Engineer: What is the target, and where does the binder sit?

Analyst: It is a STAS/SEC14 domain-containing protein from Pseudomonadota, possibly a single domain of it. The binder, a nanobody, sits on a largely hydrophobic helical patch and a neighbouring loop. All structures and binding outcomes here are computed, not measured.

Engineer: The target sequence is: MGHTVFLSDCGRFVGCRVHEDVTIERARRFTEDTVAFGKARRITLFLYDVRGARNIETVFHNYRFANEDMARLNVNRAGSVAVVTDPDDHSHDFVETAVRNAGYDVRMFGDYDSAVCWLLTRQRPALGAQQ

The starting nanobody is: EVQLVESGGGLVRAGGSLRLSCAASLRTSTFSIVGMGWFRQDPGKEREFVAAIRWSDGFISYPDSVKGRFTISKDNARNAVYLQMNNLKPEDTAVYYCAVLLFDRASNTFLLYWGQGTQVTVSS

Predicted structure:
């Protein structure tokens, strides 16, 4: 429909590819689907790919999303979120700042590989896994 | 600290027009406006979104119920927004609240302030 949820090839993060411009209703839907997918797999690392999708929602609704909807949707405050945007798309800047201000570990990236690299630094290898 | 000064409400016949004004007094130099807008409320209900403007790029949004009839505009120098309401209907009757979303760089926090509200009444 307007988004695709997937497990990464490495199995360590859940991705969501967003195919249409972001409204608060669409954001609730793709967040709910992505969180549920990750919870079922005990994954706390998430990547949202919003390249080609602009945020077309009001600052008031984005503020409400960061401060109310994310908690209502059970977004894990101990998890980490990478967001991949087009480098010159600033329409998502406010929602990232608002979400970070609300106490979530979120960061934006201009390319997929940088986002994945950062995201994987947020999870430590299990003790003993190195042998 | 923020003060919102609203004006322009009143009684008007259906099909008429009103213009609401709201100015924000920012008393702290570390505040910046993220956006301003208008909400309205019937007694006992949640505030309903009416119009908003994002300060950074001027992006404007309306719900379908007012699209084409209401116009929001801003004056950056006055930290003000205006709501031109045309072709008013009885269902537009409500208390209209100005809202401002601020960022305070000193505390790294967002602050949401509401005006006192102004009554708009549209008679048949």
């Amino acid at each position: 429909m307007g988004h695709t949820v997937f497990l990464s090839d490495c199995g360590r993060f859940v991705g969501c590819r967003v195919h249409e411009d972001v409204t608060i209703e669409r954001a609730r839907r793709f967040t709910e689907d992505t969180v549920a997918f990750g919870k079922a797999r005990r994954i706390t690392l998430f990547l949202y790919d919003v390249r080609g999708a602009r945020n077309i929602e009001t600052v008031f609704h984005n503020y409400r999303f960061a401060n109310e909807d994310m908690a209502r949707l059970n977004v894990n405050r101990a998890g980490s979120v990478a967001v991949v945007t087009d480098p010159d798309d600033h329409s998502h800047d406010f929602v990232e700042t608002a979400v970070r201000n609300a106490g979530y570990d979120v960061r934006m990236f201009g390319d997929y590989d940088s986002a994945v690299c950062w995201l994987l630094t947020r999870q430590r290898p299990a003790l003993g896994a190195q042998q | 600290e923020v003060q919102l000064v609203e004006s322009g409400g009143g009684l008007v016949r259906a099909g008429g027009s009103l213009r609401l004004s709201c100015a924000a007094s920012l008393r702290t130099s570390t505040f910046s406006i993220v956006g301003m807008g208008w909400f309205r409320q019937d007694p006992g209900k949640e505030r309903e979104f009416v119009a908003a403007i994002r300060w950074s790029d001027g992006f404007i949004s309306y719900p379908d119920s007012v699209k084409g009839r209401f116009t929001i505009s801003k004056d950056n120098a006055r930290n003000a927004v205006y709501l031109q309401m045309n072709n008013l209907k009885p269902e537009d009757t409500a208390v209209y609240y100005c809202a401002v979303l601020l960022f305070d760089r000193a505390s790294n926090t967002f602050l949401l302030y509401w005006g006192q509200g102004t009554q708009v009444t549209v008679s048949s």

Numbering runs sequentially along each chain, with no antibody scheme. What touches what?

Analyst: The target's Phe60 meets the binder's Phe39, Ala52, Ala99, Leu101 and Leu112. CDR3 also covers the target's Tyr63, Phe94, Thr97, Ala98 and Asn101, while CDR2 reaches its Ile56, Thr58 and Val59. Each trial is compared with the incumbent, the best design so far.

Engineer: What does G35S do in the binder's CDR1?

Analyst: It is predicted to be harmful. Gly35 only grazes the target's Val59 and Phe60. Serine packs against Phe60, but CDR2 loses contacts with the target's Ile56, Thr58 and Val59. Even a small side chain may nudge the binder out of place.

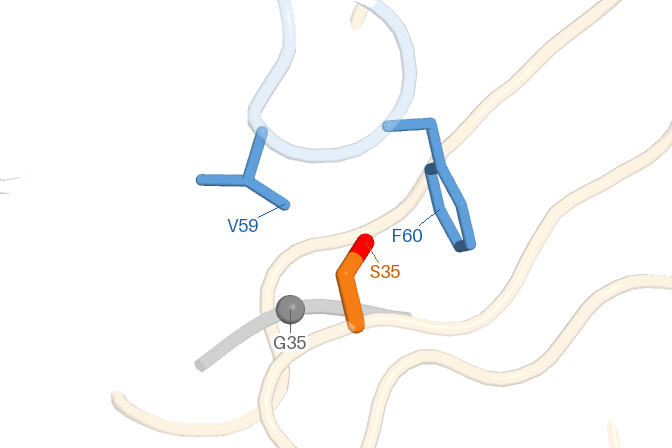
G35S near the target's Val59 and Phe60, with the old side chain gray, the new one orange and target residues blue. Dashes in these pictures mark polar contacts in a single prediction; the discussion ignores those that don't recur across predictions.

Engineer: And L101W, in CDR3?

Analyst: That swap is expected to reduce affinity sharply. Leu101 nestles among the target's Val59, Phe60, Tyr63 and Phe94, whereas tryptophan yields no reliable bound arrangement. Its double ring is probably too large for the space.

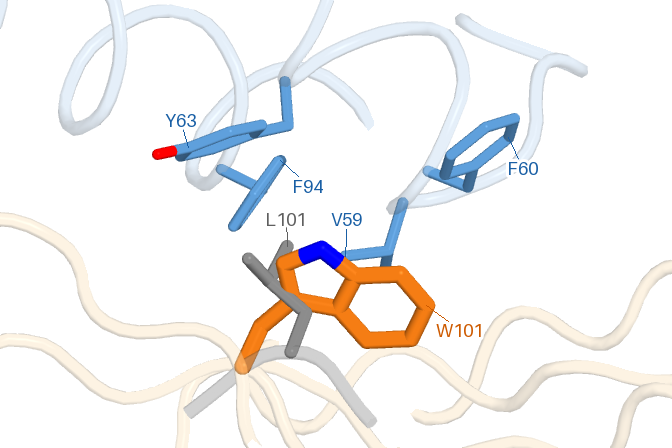
L101W with the target's Val59, Phe60, Tyr63 and Phe94.

Engineer: How does A99F fare, also in CDR3?

Analyst: It is predicted to be very harmful. Ala99 rests against the target's Phe60, and with phenylalanine the complex cannot be placed with confidence. The new ring likely claims room that Phe60 needs.

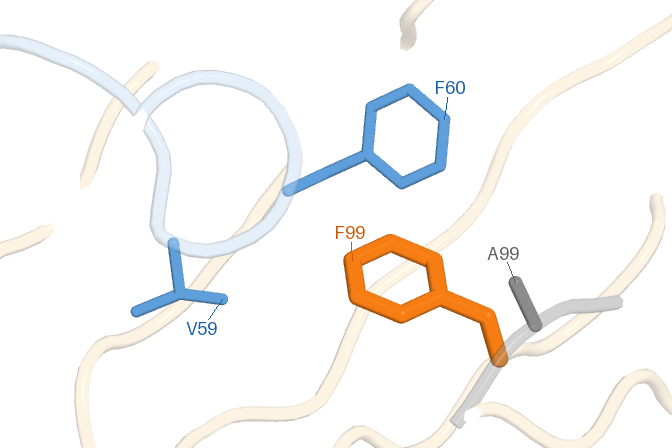
A99F with the target's Val59 and Phe60.

Engineer: What about S61R in CDR2?

Analyst: It is expected to enhance affinity, and becomes the incumbent. Ser61 hardly reaches the target's Thr58. Arginine lies along Glu57 and Thr58, hydrogen-bonds to the Ile56 backbone and forms a salt bridge with Glu57. A long, positive side chain seems well matched to this loop's acid and backbone oxygen.

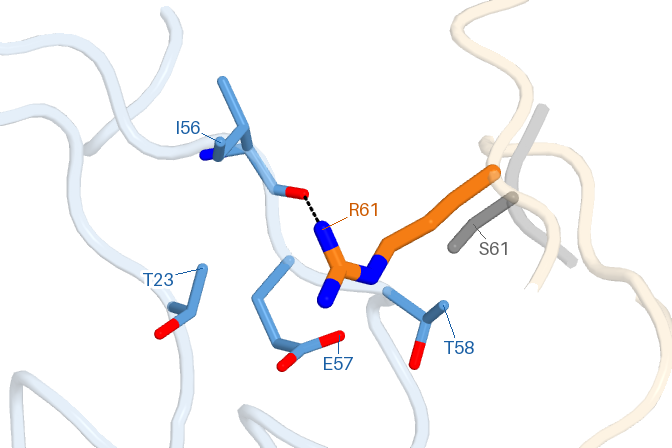
S61R with the target's Thr23, Ile56, Glu57 and Thr58.

Engineer: With Arg61 in the binder, what does L101Y do?

Analyst: The swap is predicted to be harmful. Tyrosine keeps leucine's contacts with the target's Val59, Phe60 and Tyr63 but loses Phe94. CDR2 gains contacts with the target's Glu57 and Ser91, which apparently cannot make up for a poorer fit in the hydrophobic centre.

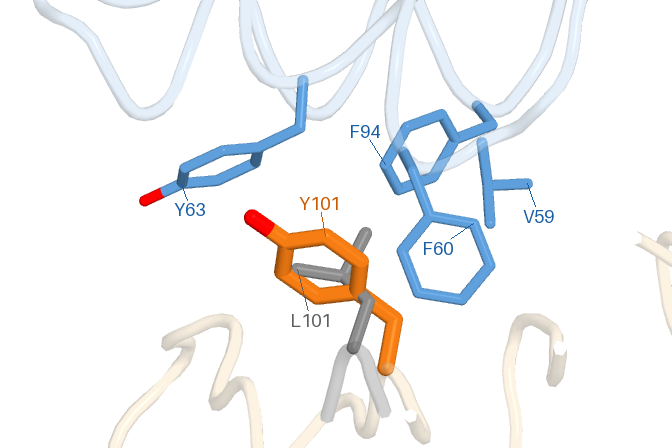
L101Y with the target's Val59, Phe60, Tyr63 and Phe94.

Engineer: And G35F?

Analyst: A large reduction in affinity is expected. Where glycine just brushed the target's Val59 and Phe60, phenylalanine leaves no credible binding geometry. Together with the serine result, this suggests there is little room for any side chain.

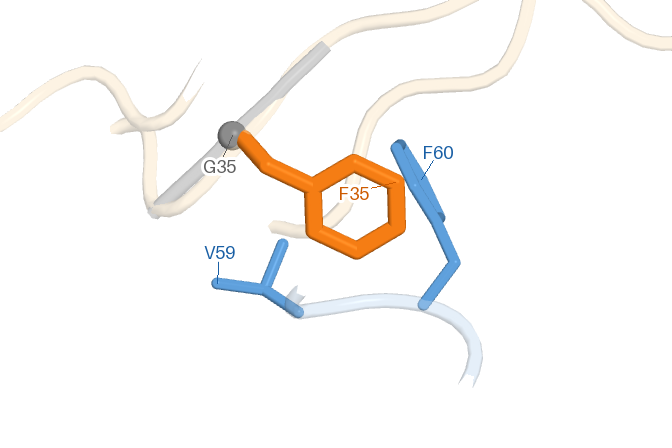
G35F laid onto the earlier design's pose, with the target's Val59 and Phe60.

Engineer: What happens with F110L in CDR3?

Analyst: It is predicted to be helpful and joins S61R in the incumbent. Leucine retains phenylalanine's contacts with the target's Tyr63, Phe94, Ala98 and Asn101. It gives up Thr97, which the binder's Phe103 picks up, and the binder's Arg54 reaches the target's Ser91. A smaller hydrophobic group may let its neighbours settle closer.

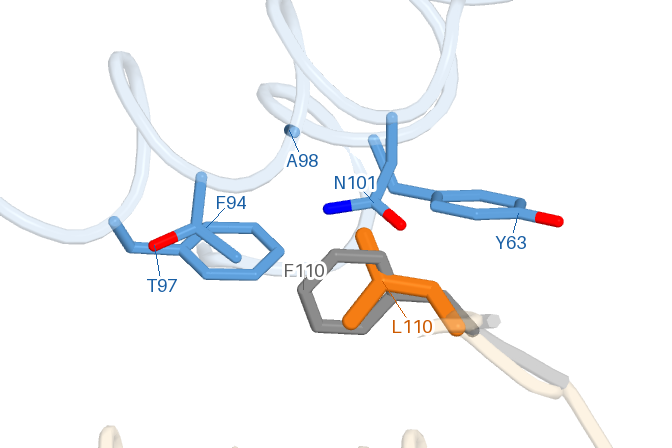
F110L with the target's Tyr63, Phe94, Thr97, Ala98 and Asn101.

Engineer: How about F59V in CDR2?

Analyst: This is predicted to be harmless but no gain, so the incumbent stays. Phe59 leans on the target's Ile56, while valine makes no lasting contact. The binder's Arg54 leaves the target's Ser91, but also moves away from the like-charged target Arg54. Either these changes offset each other or the ring contributes little.

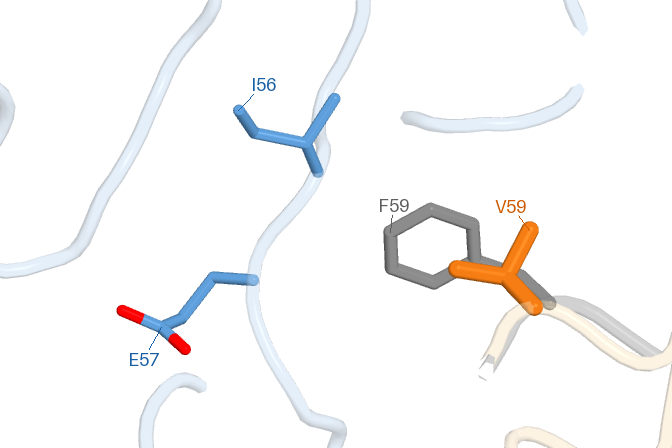
F59V with the target's Ile56 and Glu57.

Engineer: What about G37P+A52V, in CDR1 and CDR2?

Analyst: The pair is expected to reduce affinity greatly. Proline presses on the target's Phe60, which glycine barely met, and valine keeps alanine's Thr58 contact but loses Phe60. Despite gains elsewhere, the binder's Phe49 leaves Thr58 and its Arg54 loses a hydrogen bond to the target's Asn55 backbone. Crowding or backbone strain is plausible, but neither swap can be blamed alone.

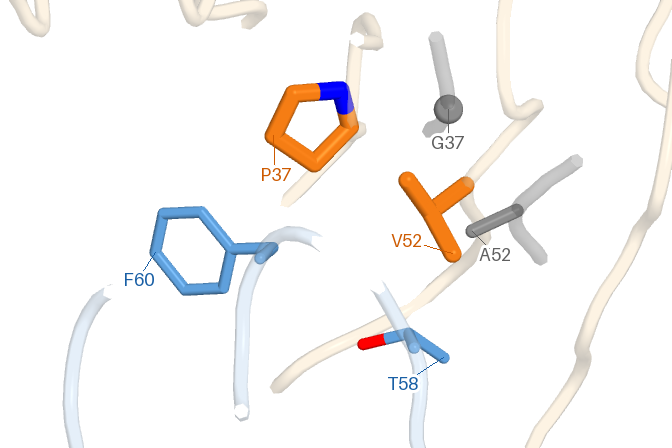
G37P+A52V with the target's Thr58 and Phe60.

Engineer: How does L101Y fare now that the binder carries Leu110?

Analyst: Here it is predicted to be very harmful. Tyrosine again misses the target's Phe94. In addition, the binder's Val34 loses the target's Val59, and its Leu112 loses Tyr63. A new salt bridge between the binder's Asp57 and the target's Arg54 does not rescue what looks like disturbed central packing.

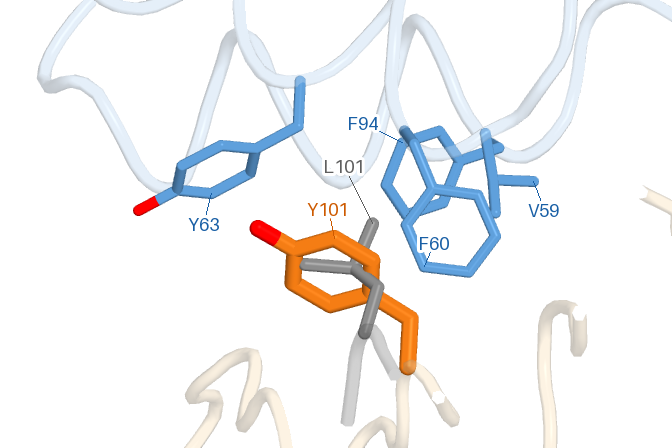
L101Y with the target's Val59, Phe60, Tyr63 and Phe94.

Engineer: And L101A?

Analyst: Affinity is expected to be reduced. Alanine only skims the target's Val59 and Phe60 and no longer reaches Tyr63 or Phe94, while the binder's Val34 loses Val59. CDR2 again gains polar contacts without compensating. With both larger and smaller residues faring worse, leucine seems to have the size and shape this space needs.

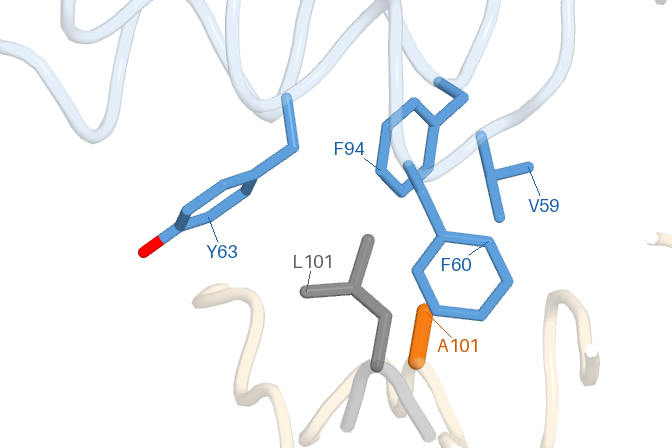
L101A with the target's Val59, Phe60, Tyr63 and Phe94.

Engineer: What does the reversion R61S do?

Analyst: It is predicted to be harmful. The salt bridge to the target's Glu57, the hydrogen bond to its Ile56 backbone and the packing along that loop give way to a faint touch on Thr58. This supports arginine's value alongside Leu110 too.

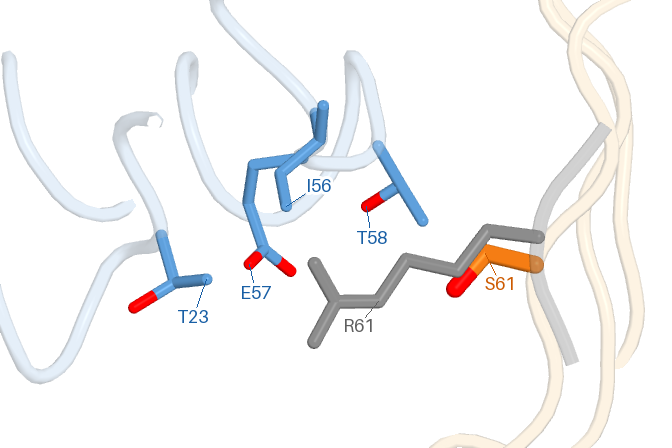
R61S with the target's Thr23, Ile56, Glu57 and Thr58.

Engineer: What about R61L+L110Q?

Analyst: Together they are expected to reduce affinity steeply. Leu61 still lies against the target's Glu57 and Thr58 but cannot make arginine's salt bridge or hydrogen bond. Gln110 keeps leucine's contacts and adds a hydrogen bond to the target's Thr97 backbone, yet puts a polar group in hydrophobic surroundings. Either swap, or both, could account for the loss.

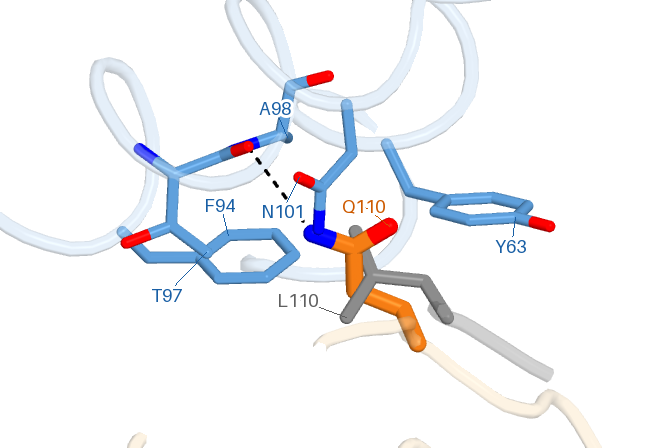
L110Q with the target's Tyr63, Phe94, Thr97, Ala98 and Asn101.

Engineer: And F59I?

Analyst: Affinity is expected to stay about the same, and the incumbent is kept. Like phenylalanine, isoleucine touches the target's Ile56. The binder's Arg54 trades its Ser91 contact for hydrogen bonds to the target's Asn55 and Glu57 backbone, while Arg61 loses its Ile56 hydrogen bond and its packing on Glu57. The exchanges seem to cancel.

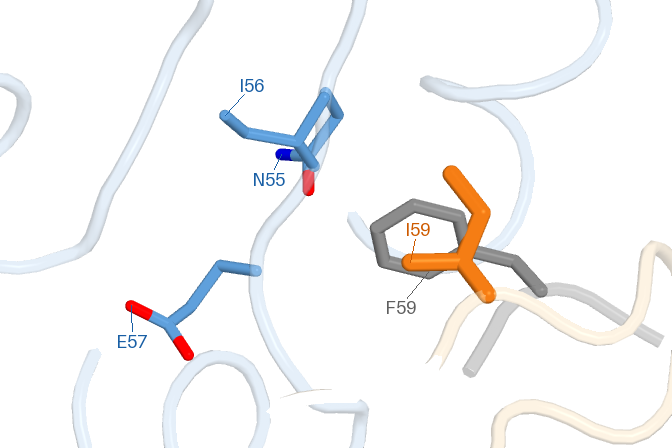
F59I with the target's Asn55, Ile56 and Glu57.

Engineer: What comes of V34M+F59L, in CDR1 and CDR2?

Analyst: The combination is predicted to be helpful and becomes the incumbent. Met34 keeps valine's contact with the target's Phe94 but drops Val59. Leu59 keeps Ile56 and adds Glu57, where Arg61 packs less. The binder's Arg54 leaves the target's Arg54 and Ser91 and hydrogen-bonds to the Glu57 backbone, while Leu110 gains a backbone hydrogen bond to the target's Asn101. The binder may seat better overall, but neither swap is tested alone.

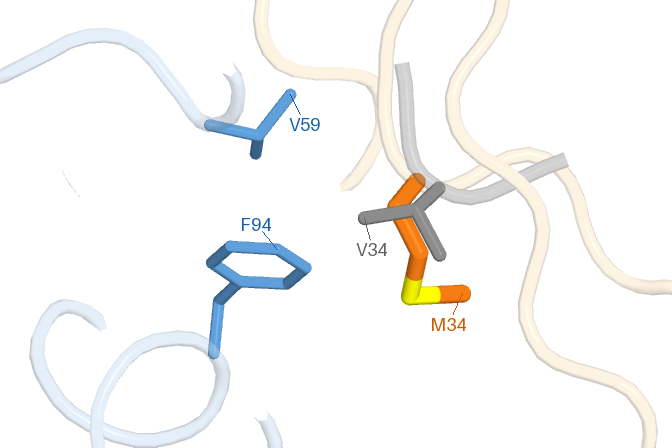
V34M with the target's Val59 and Phe94.

Engineer: What does G37M do in CDR1?

Analyst: It is expected to reduce affinity. Unlike glycine, methionine packs against the target's Phe60, but the binder's Ala52, Ala99 and Leu101 all lose that ring. The newcomer appears to displace established packing.

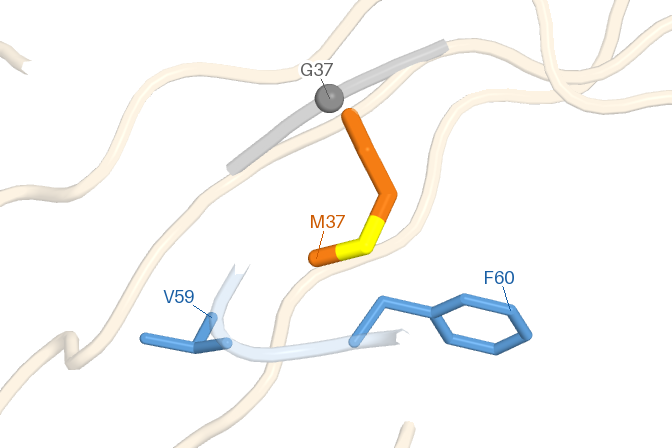
G37M with the target's Val59 and Phe60.

Engineer: Which design is best overall?

Analyst: The one carrying V34M+F59L+S61R+F110L. It is predicted to bind far better than the start, with a confidently modelled interface.

Its sequence is: EVQLVESGGGLVRAGGSLRLSCAASLRTSTFSIMGMGWFRQDPGKEREFVAAIRWSDGLIRYPDSVKGRFTISKDNARNAVYLQMNNLKPEDTAVYYCAVLLFDRASNTLLLYWGQGTQVTVSS

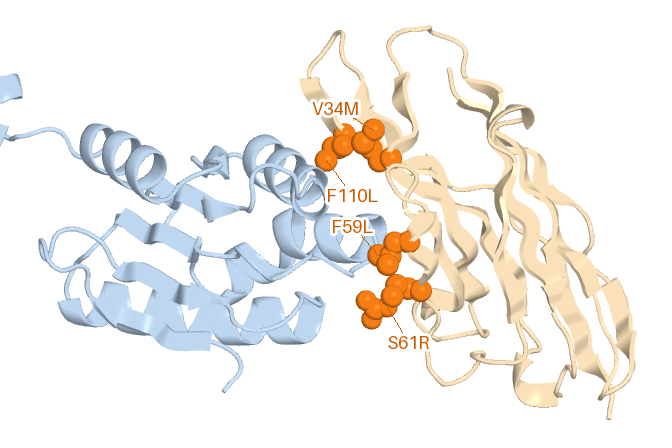
The whole final complex, with the target pale blue, the binder pale orange and side chains that differ from the start as orange spheres.

Engineer: So what does this target want from a binder?

Analyst: The predictions favor a close hydrophobic fit around the target's Val59, Phe60, Tyr63 and Phe94. On the binder, that means leucine at 101, supported by Phe39 and Leu112, with room left for Phe60 by Gly35, Gly37 and Ala99. Leucine is preferred to phenylalanine at binder position 110, facing the target's Phe94 to Asn101 stretch.

At the target's loop, they favor the binder's Arg61, which pairs with Glu57 and the Ile56 backbone. Binder position 59 tolerates several hydrophobic residues, and Leu59 with Met34 is supported only as a pair. Avoid adding bulk around the target's Phe60, giving the binder a large ring or an alanine at 101, or removing its Arg61. A new contact is worth little if it costs the central packing.